# Minibinder design against an ACB domain-containing protein

The target is an ACB domain-containing protein from leotiomyceta.

Target sequence: MVTQSEAFKKAAEESKQLTSKPSNEDLLEIYALYKIGTGEDVEKAPAPGGKAKLKAWQKAVDDGITVEQAQEKYVAKVEEMKTTYGFDANKQPEAVGQE

Starting binder sequence: SIFSEEIMELVRGLEPEQFLDAAFYINDLEHSAKKEGNKKEAKELKKLRKRVVKKLIKNPIDKFFFYWLKDIVEDDLSYEEVLKEFIEFIKKVR

In silico complex, binder last:
Amino acid sequence: MVTQSEAFKKAAEESKQLTSKPSNEDLLEIYALYKIGTGEDVEKAPAPGGKAKLKAWQKAVDDGITVEQAQEKYVAKVEEMKTTYGFDANKQPEAVGQE
Amino acid sequence: SIFSEEIMELVRGLEPEQFLDAAFYINDLEHSAKKEGNKKEAKELKKLRKRVVKKLIKNPIDKFFFYWLKDIVEDDLSYEEVLKEFIEFIKKVR
């Protein structure tokens, strides 16, 4: 059980408010950083058919990224992505799950 | 179908933090079924995937990750192979 910084929690909310879909590379990066930042254990992760997700997560763990570093890197990455992909603080994320 | 109901019951038996992983497995099964020409199975898996995401995943960020990441799918496994991994996942975490 890990403490999430307020900056990390804010960045998680803002990631849902990007106005265009990020690249697969950027999505995999924030996924890996989020999983580490929330304290999830890659050793307990299943190996779902989406091996790219597990590979990105495992690589970040192997690189020695700690929970605190992951939260800081997640915050920095989301700020970069707001510039790259666009951001709207008024975007309503309740439409997640629409196809 | 009866197969979809059995899978739903198995997924309901997981811990909440594992529902996202289950949704990804079902999404991969859907993809493999489409690739192998089994449109009927793919439609049933799509319905099942939507039920899992809507009914079982409560964390909004996990829903978000599912919808942004579901299109990143590995093509090196057959339907049978993905199904085997999914069943092993369910057995492992229960």

All structures and binding outcomes described here are computed predictions rather than measurements.

## Aromatic side chains of helices 2 and 4

The first candidate carries F65L in binder helix 4 and F89L in helix 5, and it is inferior to the starting design by the score. Binder F65 lies against target I30, Y31 and Y34, whereas leucine reaches only Y34. Binder L89 scarcely meets target P46. Both substitutions shrink a hydrophobic contact, so either may be responsible. The starting design remains the template, the best design so far, on which the next candidate is built.

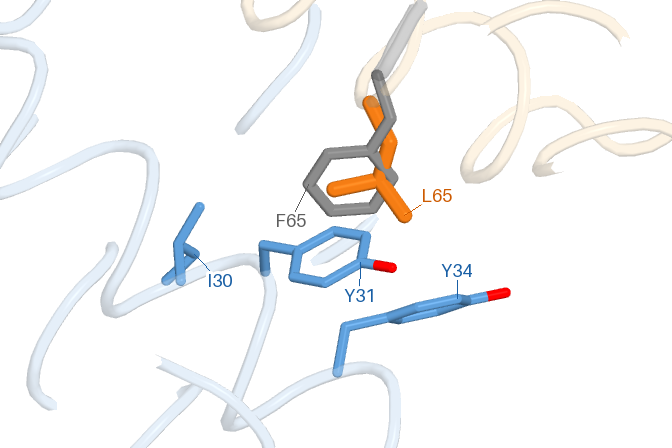
Binder F65L, with the old side chain gray, the new one orange, and target I30, Y31 and Y34 blue. Throughout, dashed lines are the polar contacts of just the one model drawn; the text goes by what most predictions agree on, which may be fewer bonds.

Pairing D21Y in helix 2 with W68H in helix 4 gives a superior candidate. Binder D21 touches only target P46, while tyrosine adds K35, P48 and W57 and hydrogen-bonds to E40. Histidine keeps target L27 but gives up the tryptophan's contacts with K21 and P22. The tyrosine's wider reach plausibly outweighs that loss, although the effects cannot be separated. Both substitutions enter the template.

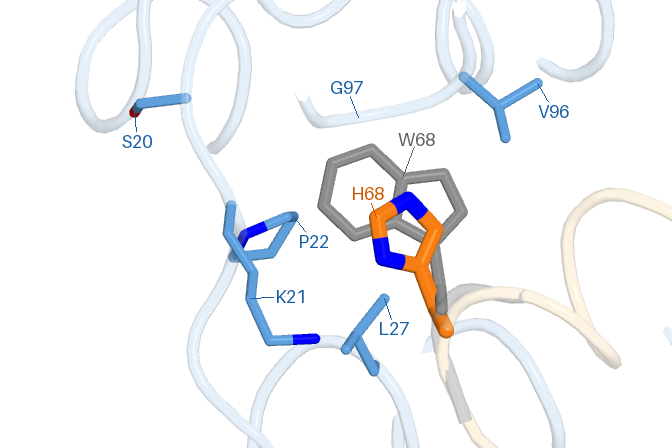
Binder W68H beside target K21, P22 and L27.

With Y21W and E74H, the latter in the loop after helix 4, the result is inferior by the score. Tryptophan covers a broad surface but loses the hydrogen bond to target E40. Histidine moves to target P48 and G49, abandoning the glutamate's bonds to the K51 and A52 backbone. Added ring surface apparently does not repay the lost polar contacts.

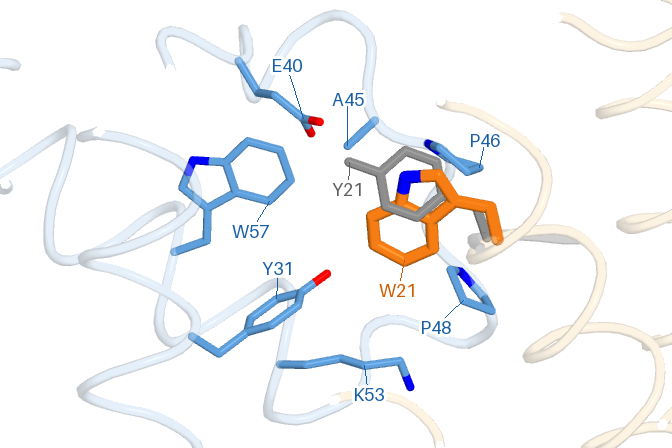
Binder Y21W among target E40, P46, P48 and W57.

L20Y and Y25F, both in helix 2, also leave the design inferior to the template. Binder Y20 settles against target Y31, which leucine only grazes. Binder F25 keeps target P46 and P48 but has no hydroxyl to bond to the A47 backbone. This pair alone does not show which change is costly.

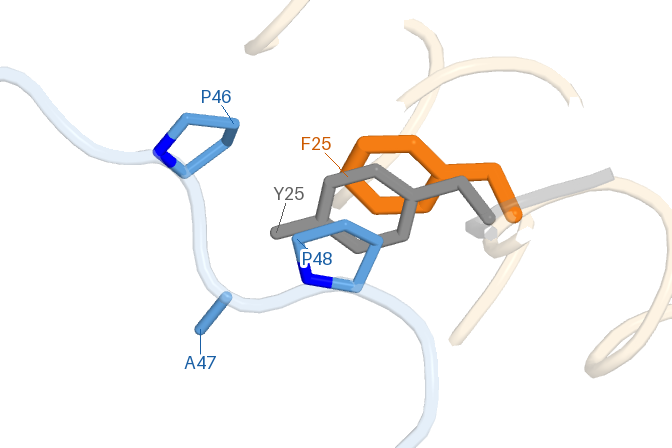
Binder Y25F against target P46, A47 and P48.

## Around the target's proline- and glycine-rich loop

A candidate combining F65T and E74S is inferior by the score. Of the phenylalanine's three target partners, threonine retains only Y31. Serine bonds to the backbone of target G50 in place of K51 and A52. As with leucine at binder position 65, a smaller side chain probably leaves the hydrophobic patch underfilled.

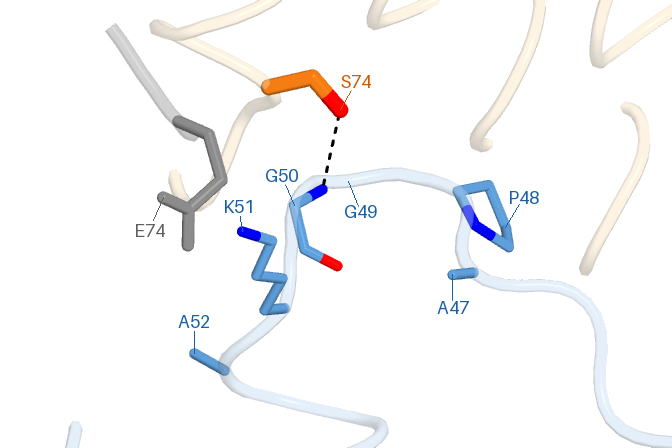
Binder E74S near target G50, K51 and A52.

Y25F returns with D62N in helix 4, and the score is essentially unchanged, so the template stays. The bond to target A47 disappears again, and binder position 62 loses its faint contact with target K35. The hydroxyl of binder Y25 thus seems dispensable, which casts suspicion on L20Y in the earlier pair.

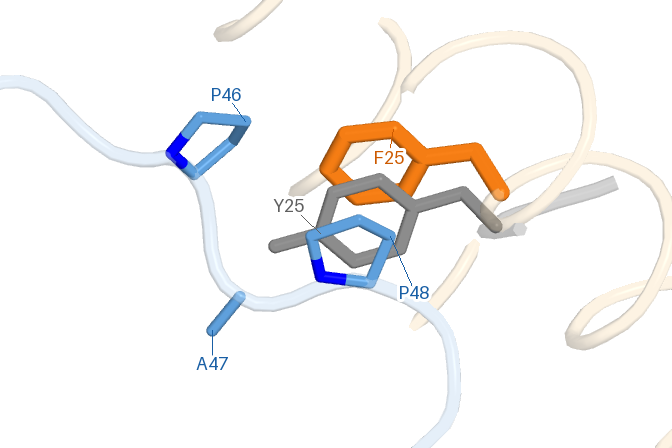
Binder Y25F alongside target P46 to P48.

P60K in helix 4 together with E74D comes out about level with the template, and neither is kept. Lysine makes fuller contact with target K16, though this brings like charges together. Aspartate trades the glutamate's backbone hydrogen bonds for a salt bridge to target K51. Gains and losses may simply cancel.

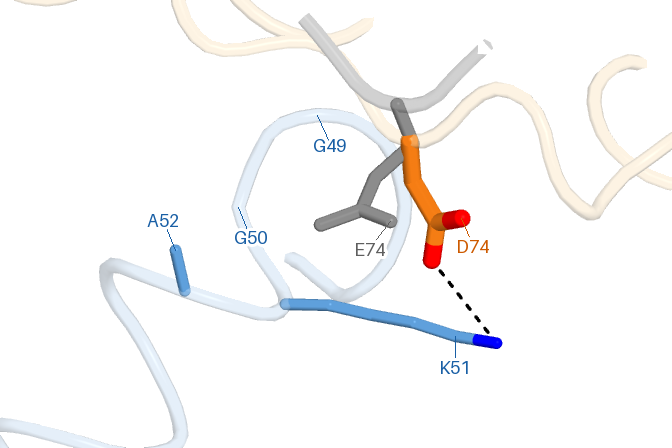
Binder E74D with target G49 through A52.

Y21W, now accompanied by I61L in helix 4, is inferior by the score. Leucine keeps target K16 and Y34 and adds A12, while tryptophan again lacks the bond to target E40. Both candidates with binder W21 fall behind, suggesting that this site prefers the tyrosine hydroxyl to a larger ring.

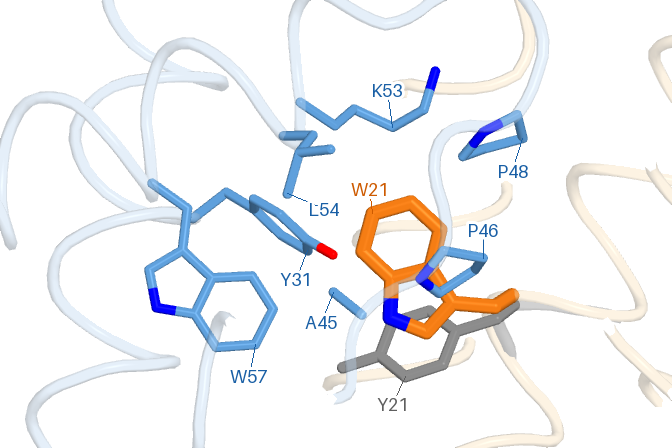
Binder Y21W near target A45, P46, L54 and W57.

## Helix 4 and the target's helical face

L69Y in helix 4 and I72L in the following loop make a far inferior candidate. Tyrosine bonds to the backbone of target L27 and L28 but loses Y31. Binder L72 keeps target N24 while losing L28 and a backbone hydrogen bond to K53. A bulky, polar-tipped ring may fit poorly in this largely nonpolar site.

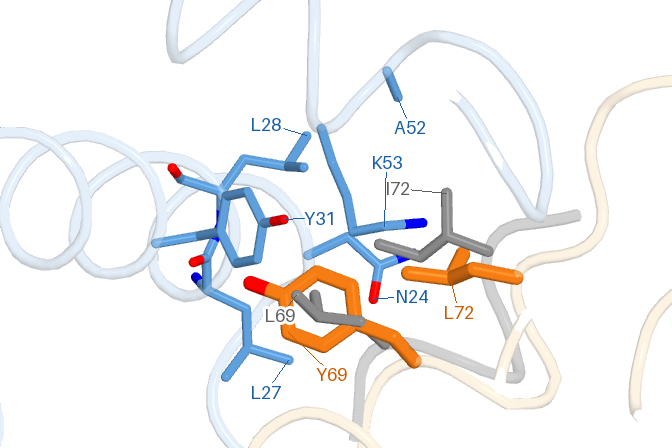
Binder L69Y and I72L with target N24, L27, L28, Y31 and K53.

When Y25F is combined with F65V, the design is far inferior by the score. Binder F25 still covers target P46 and P48, but valine touches only Y31, letting go of target I30 and Y34. Since Y25F is tolerated in another pairing, removing the ring at binder position 65 is the likelier cause.

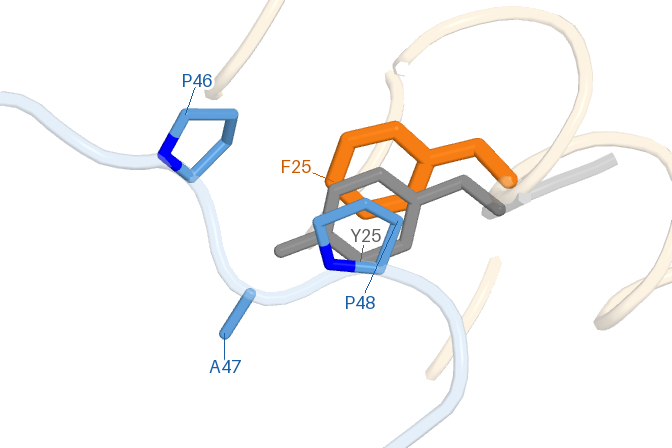
Binder Y25F facing target P46, A47 and P48.

Next come I61D and E74D, a pair that is superior by the score and joins the template. Isoleucine merely rests against target K16 and Y34, whereas binder D61 forms a salt bridge with the lysine and a hydrogen bond with the tyrosine. Binder D74 only brushes target G50 and K51. E74D brings no net gain alongside P60K, so the polar match at position 61 is the more probable source of the improvement.

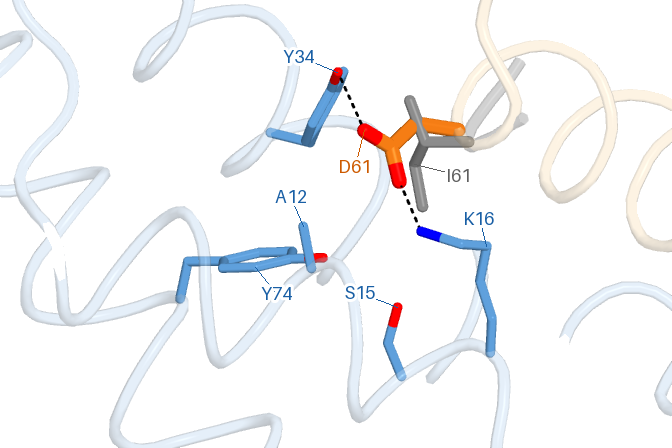
Binder I61D beside target K16 and Y34.

F24Y in helix 2 with F65S proves far inferior to this new template. Binder Y24 keeps target K53 and adds P48, but serine hardly reaches target Y31 and leaves I30 and Y34 altogether. The result fits the other candidates that shrink binder F65, although a cost from F24Y cannot be excluded.

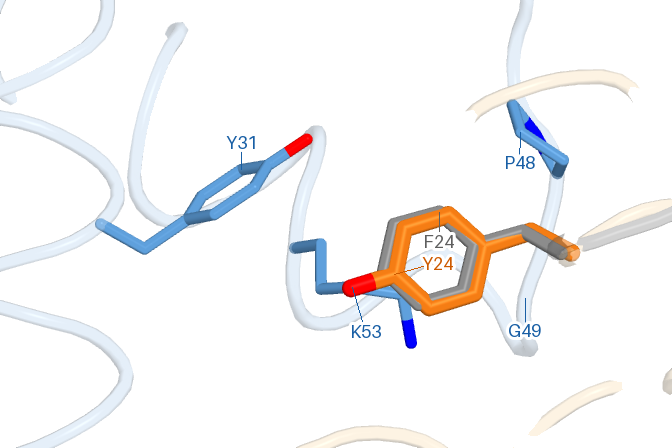
Binder F24Y near target P48 and K53.

Two helix 4 substitutions, F64E and L69F, likewise yield a far inferior score. Binder F64 spans target S15, K16, L27, I30 and V96, and glutamate replaces all this with a salt bridge to K16. Binder F69 gains target I30 but loses L28 and K53. The binder shifts on the target, and its D61 loses the bridge to target K16, perhaps because two carboxylates compete for one lysine.

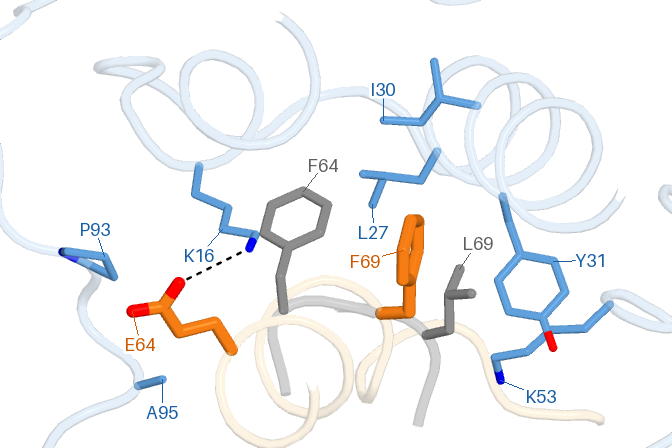
Binder F64E and L69F with target K16, L27, I30 and Y31.

## The rim of the interface and its aromatic neighbors

K70M in helix 4 and the reversion D74E give a candidate that is superior by the score, and it becomes the template. Methionine lies against target E99, as lysine does, and the longer glutamate reaches target G50. Elsewhere, binder Y67 gains target E99 and binder D71 forms a salt bridge with target K21, but other polar contacts vanish. These mixed changes do not clearly explain the gain.

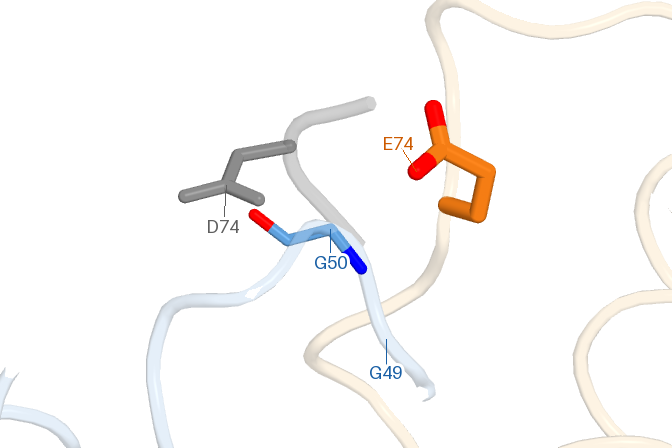
Binder D74E near target G49 and G50, with the old binder laid onto the new pose.

Y21R with L69Y is far inferior. Arginine bonds to the backbone of target A47 but forfeits the hydrogen bonds that binder Y21 makes to target K35 and E40. Binder Y69 loses target L28, and binder Y25 leaves target P46 and P48. Every candidate with a ring at position 69 has fared badly, hinting at crowding, though each carries a second substitution.

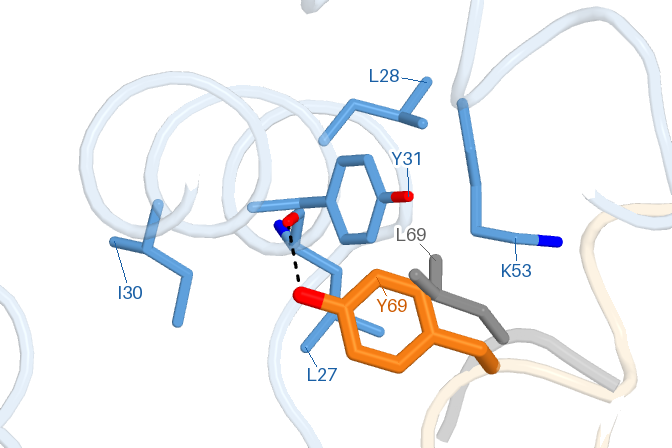
Binder L69Y among target L27, L28, Y31 and K53.

Introducing P60W and F64W makes the design far inferior by the score. Binder W60 extends beyond target K16 to P93 and E94, while binder W64 exchanges target V96 for S15. Binder F24, D28 and L69 each lose a contact, so the added bulk may disturb the fit farther along the interface.

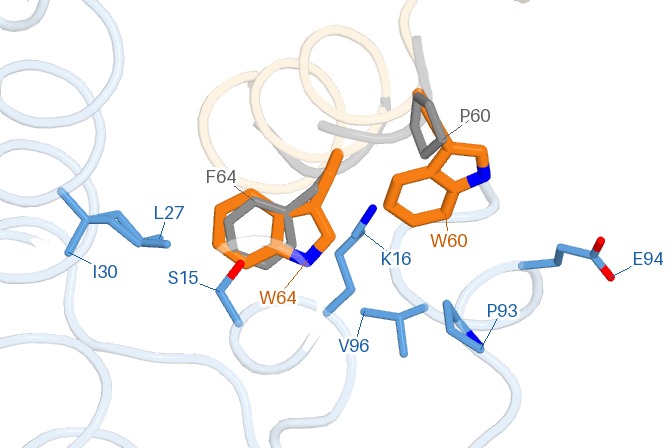
Binder P60W and F64W with target S15, K16, P93, E94 and V96.

The candidate bearing Y25W and H68M is about even with the template and is not carried forward. Tryptophan keeps target P46 and P48 and adds A47, while methionine meets target L27 just as histidine does. Both positions seem to accept other side chains that cover the same surface.

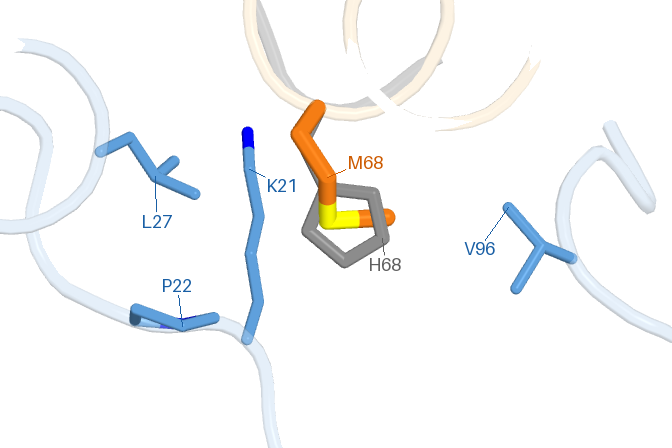
Binder H68M near target K21, P22, L27 and V96.

F65W with E74R is inferior by the score. Tryptophan retains target I30, Y31 and Y34, and arginine retains G50, so the direct contacts do not explain the result. Losses elsewhere, including the bond from binder Y21 to target K35, may reflect a subtly altered fit.

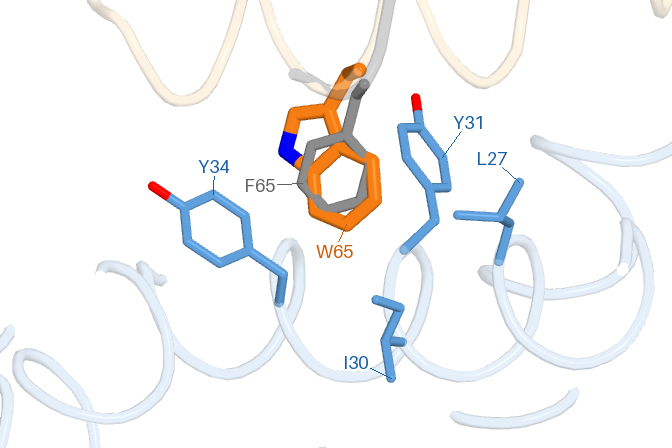
Binder F65W against target I30, Y31 and Y34.

## The interface as a whole

The best design carries D21Y, I61D, W68H and K70M, with glutamate restored at position 74. It is far superior to the start by the score, and its interface is predicted with confidence.

Final binder sequence: SIFSEEIMELVRGLEPEQFLYAAFYINDLEHSAKKEGNKKEAKELKKLRKRVVKKLIKNPDDKFFFYHLMDIVEDDLSYEEVLKEFIEFIKKVR

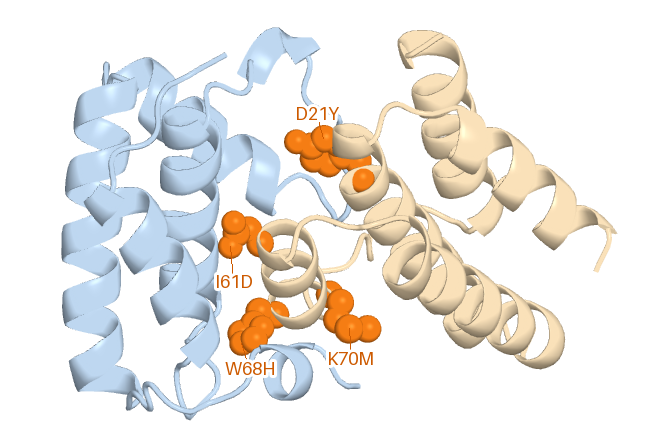
The final complex, with the target pale blue, the binder pale orange and side chains that differ from the start as orange spheres.

Because the substitutions come in pairs, the preferences at individual positions are inferences. The predictions favor a hydrophobic center on binder helix 4: phenylalanine at 64 against target L27, I30 and V96, phenylalanine at 65 against target I30, Y31 and Y34, and leucine at 69 against target L27, L28 and Y31.

Around that center, they favor matched polar groups: aspartate at binder position 61 for target K16 and Y34, and tyrosine at 21 for target K35 and E40. An aromatic ring at binder position 25 covers target P46 and P48, and either histidine or methionine appears to serve at 68. Methionine at 70 with glutamate at 74 is favored for less obvious reasons.

For predicted binding, the binder changes to avoid are shrinking or enlarging F65, placing a charge or a larger ring at 64, putting an aromatic residue at 69, and replacing Y21 with tryptophan or arginine.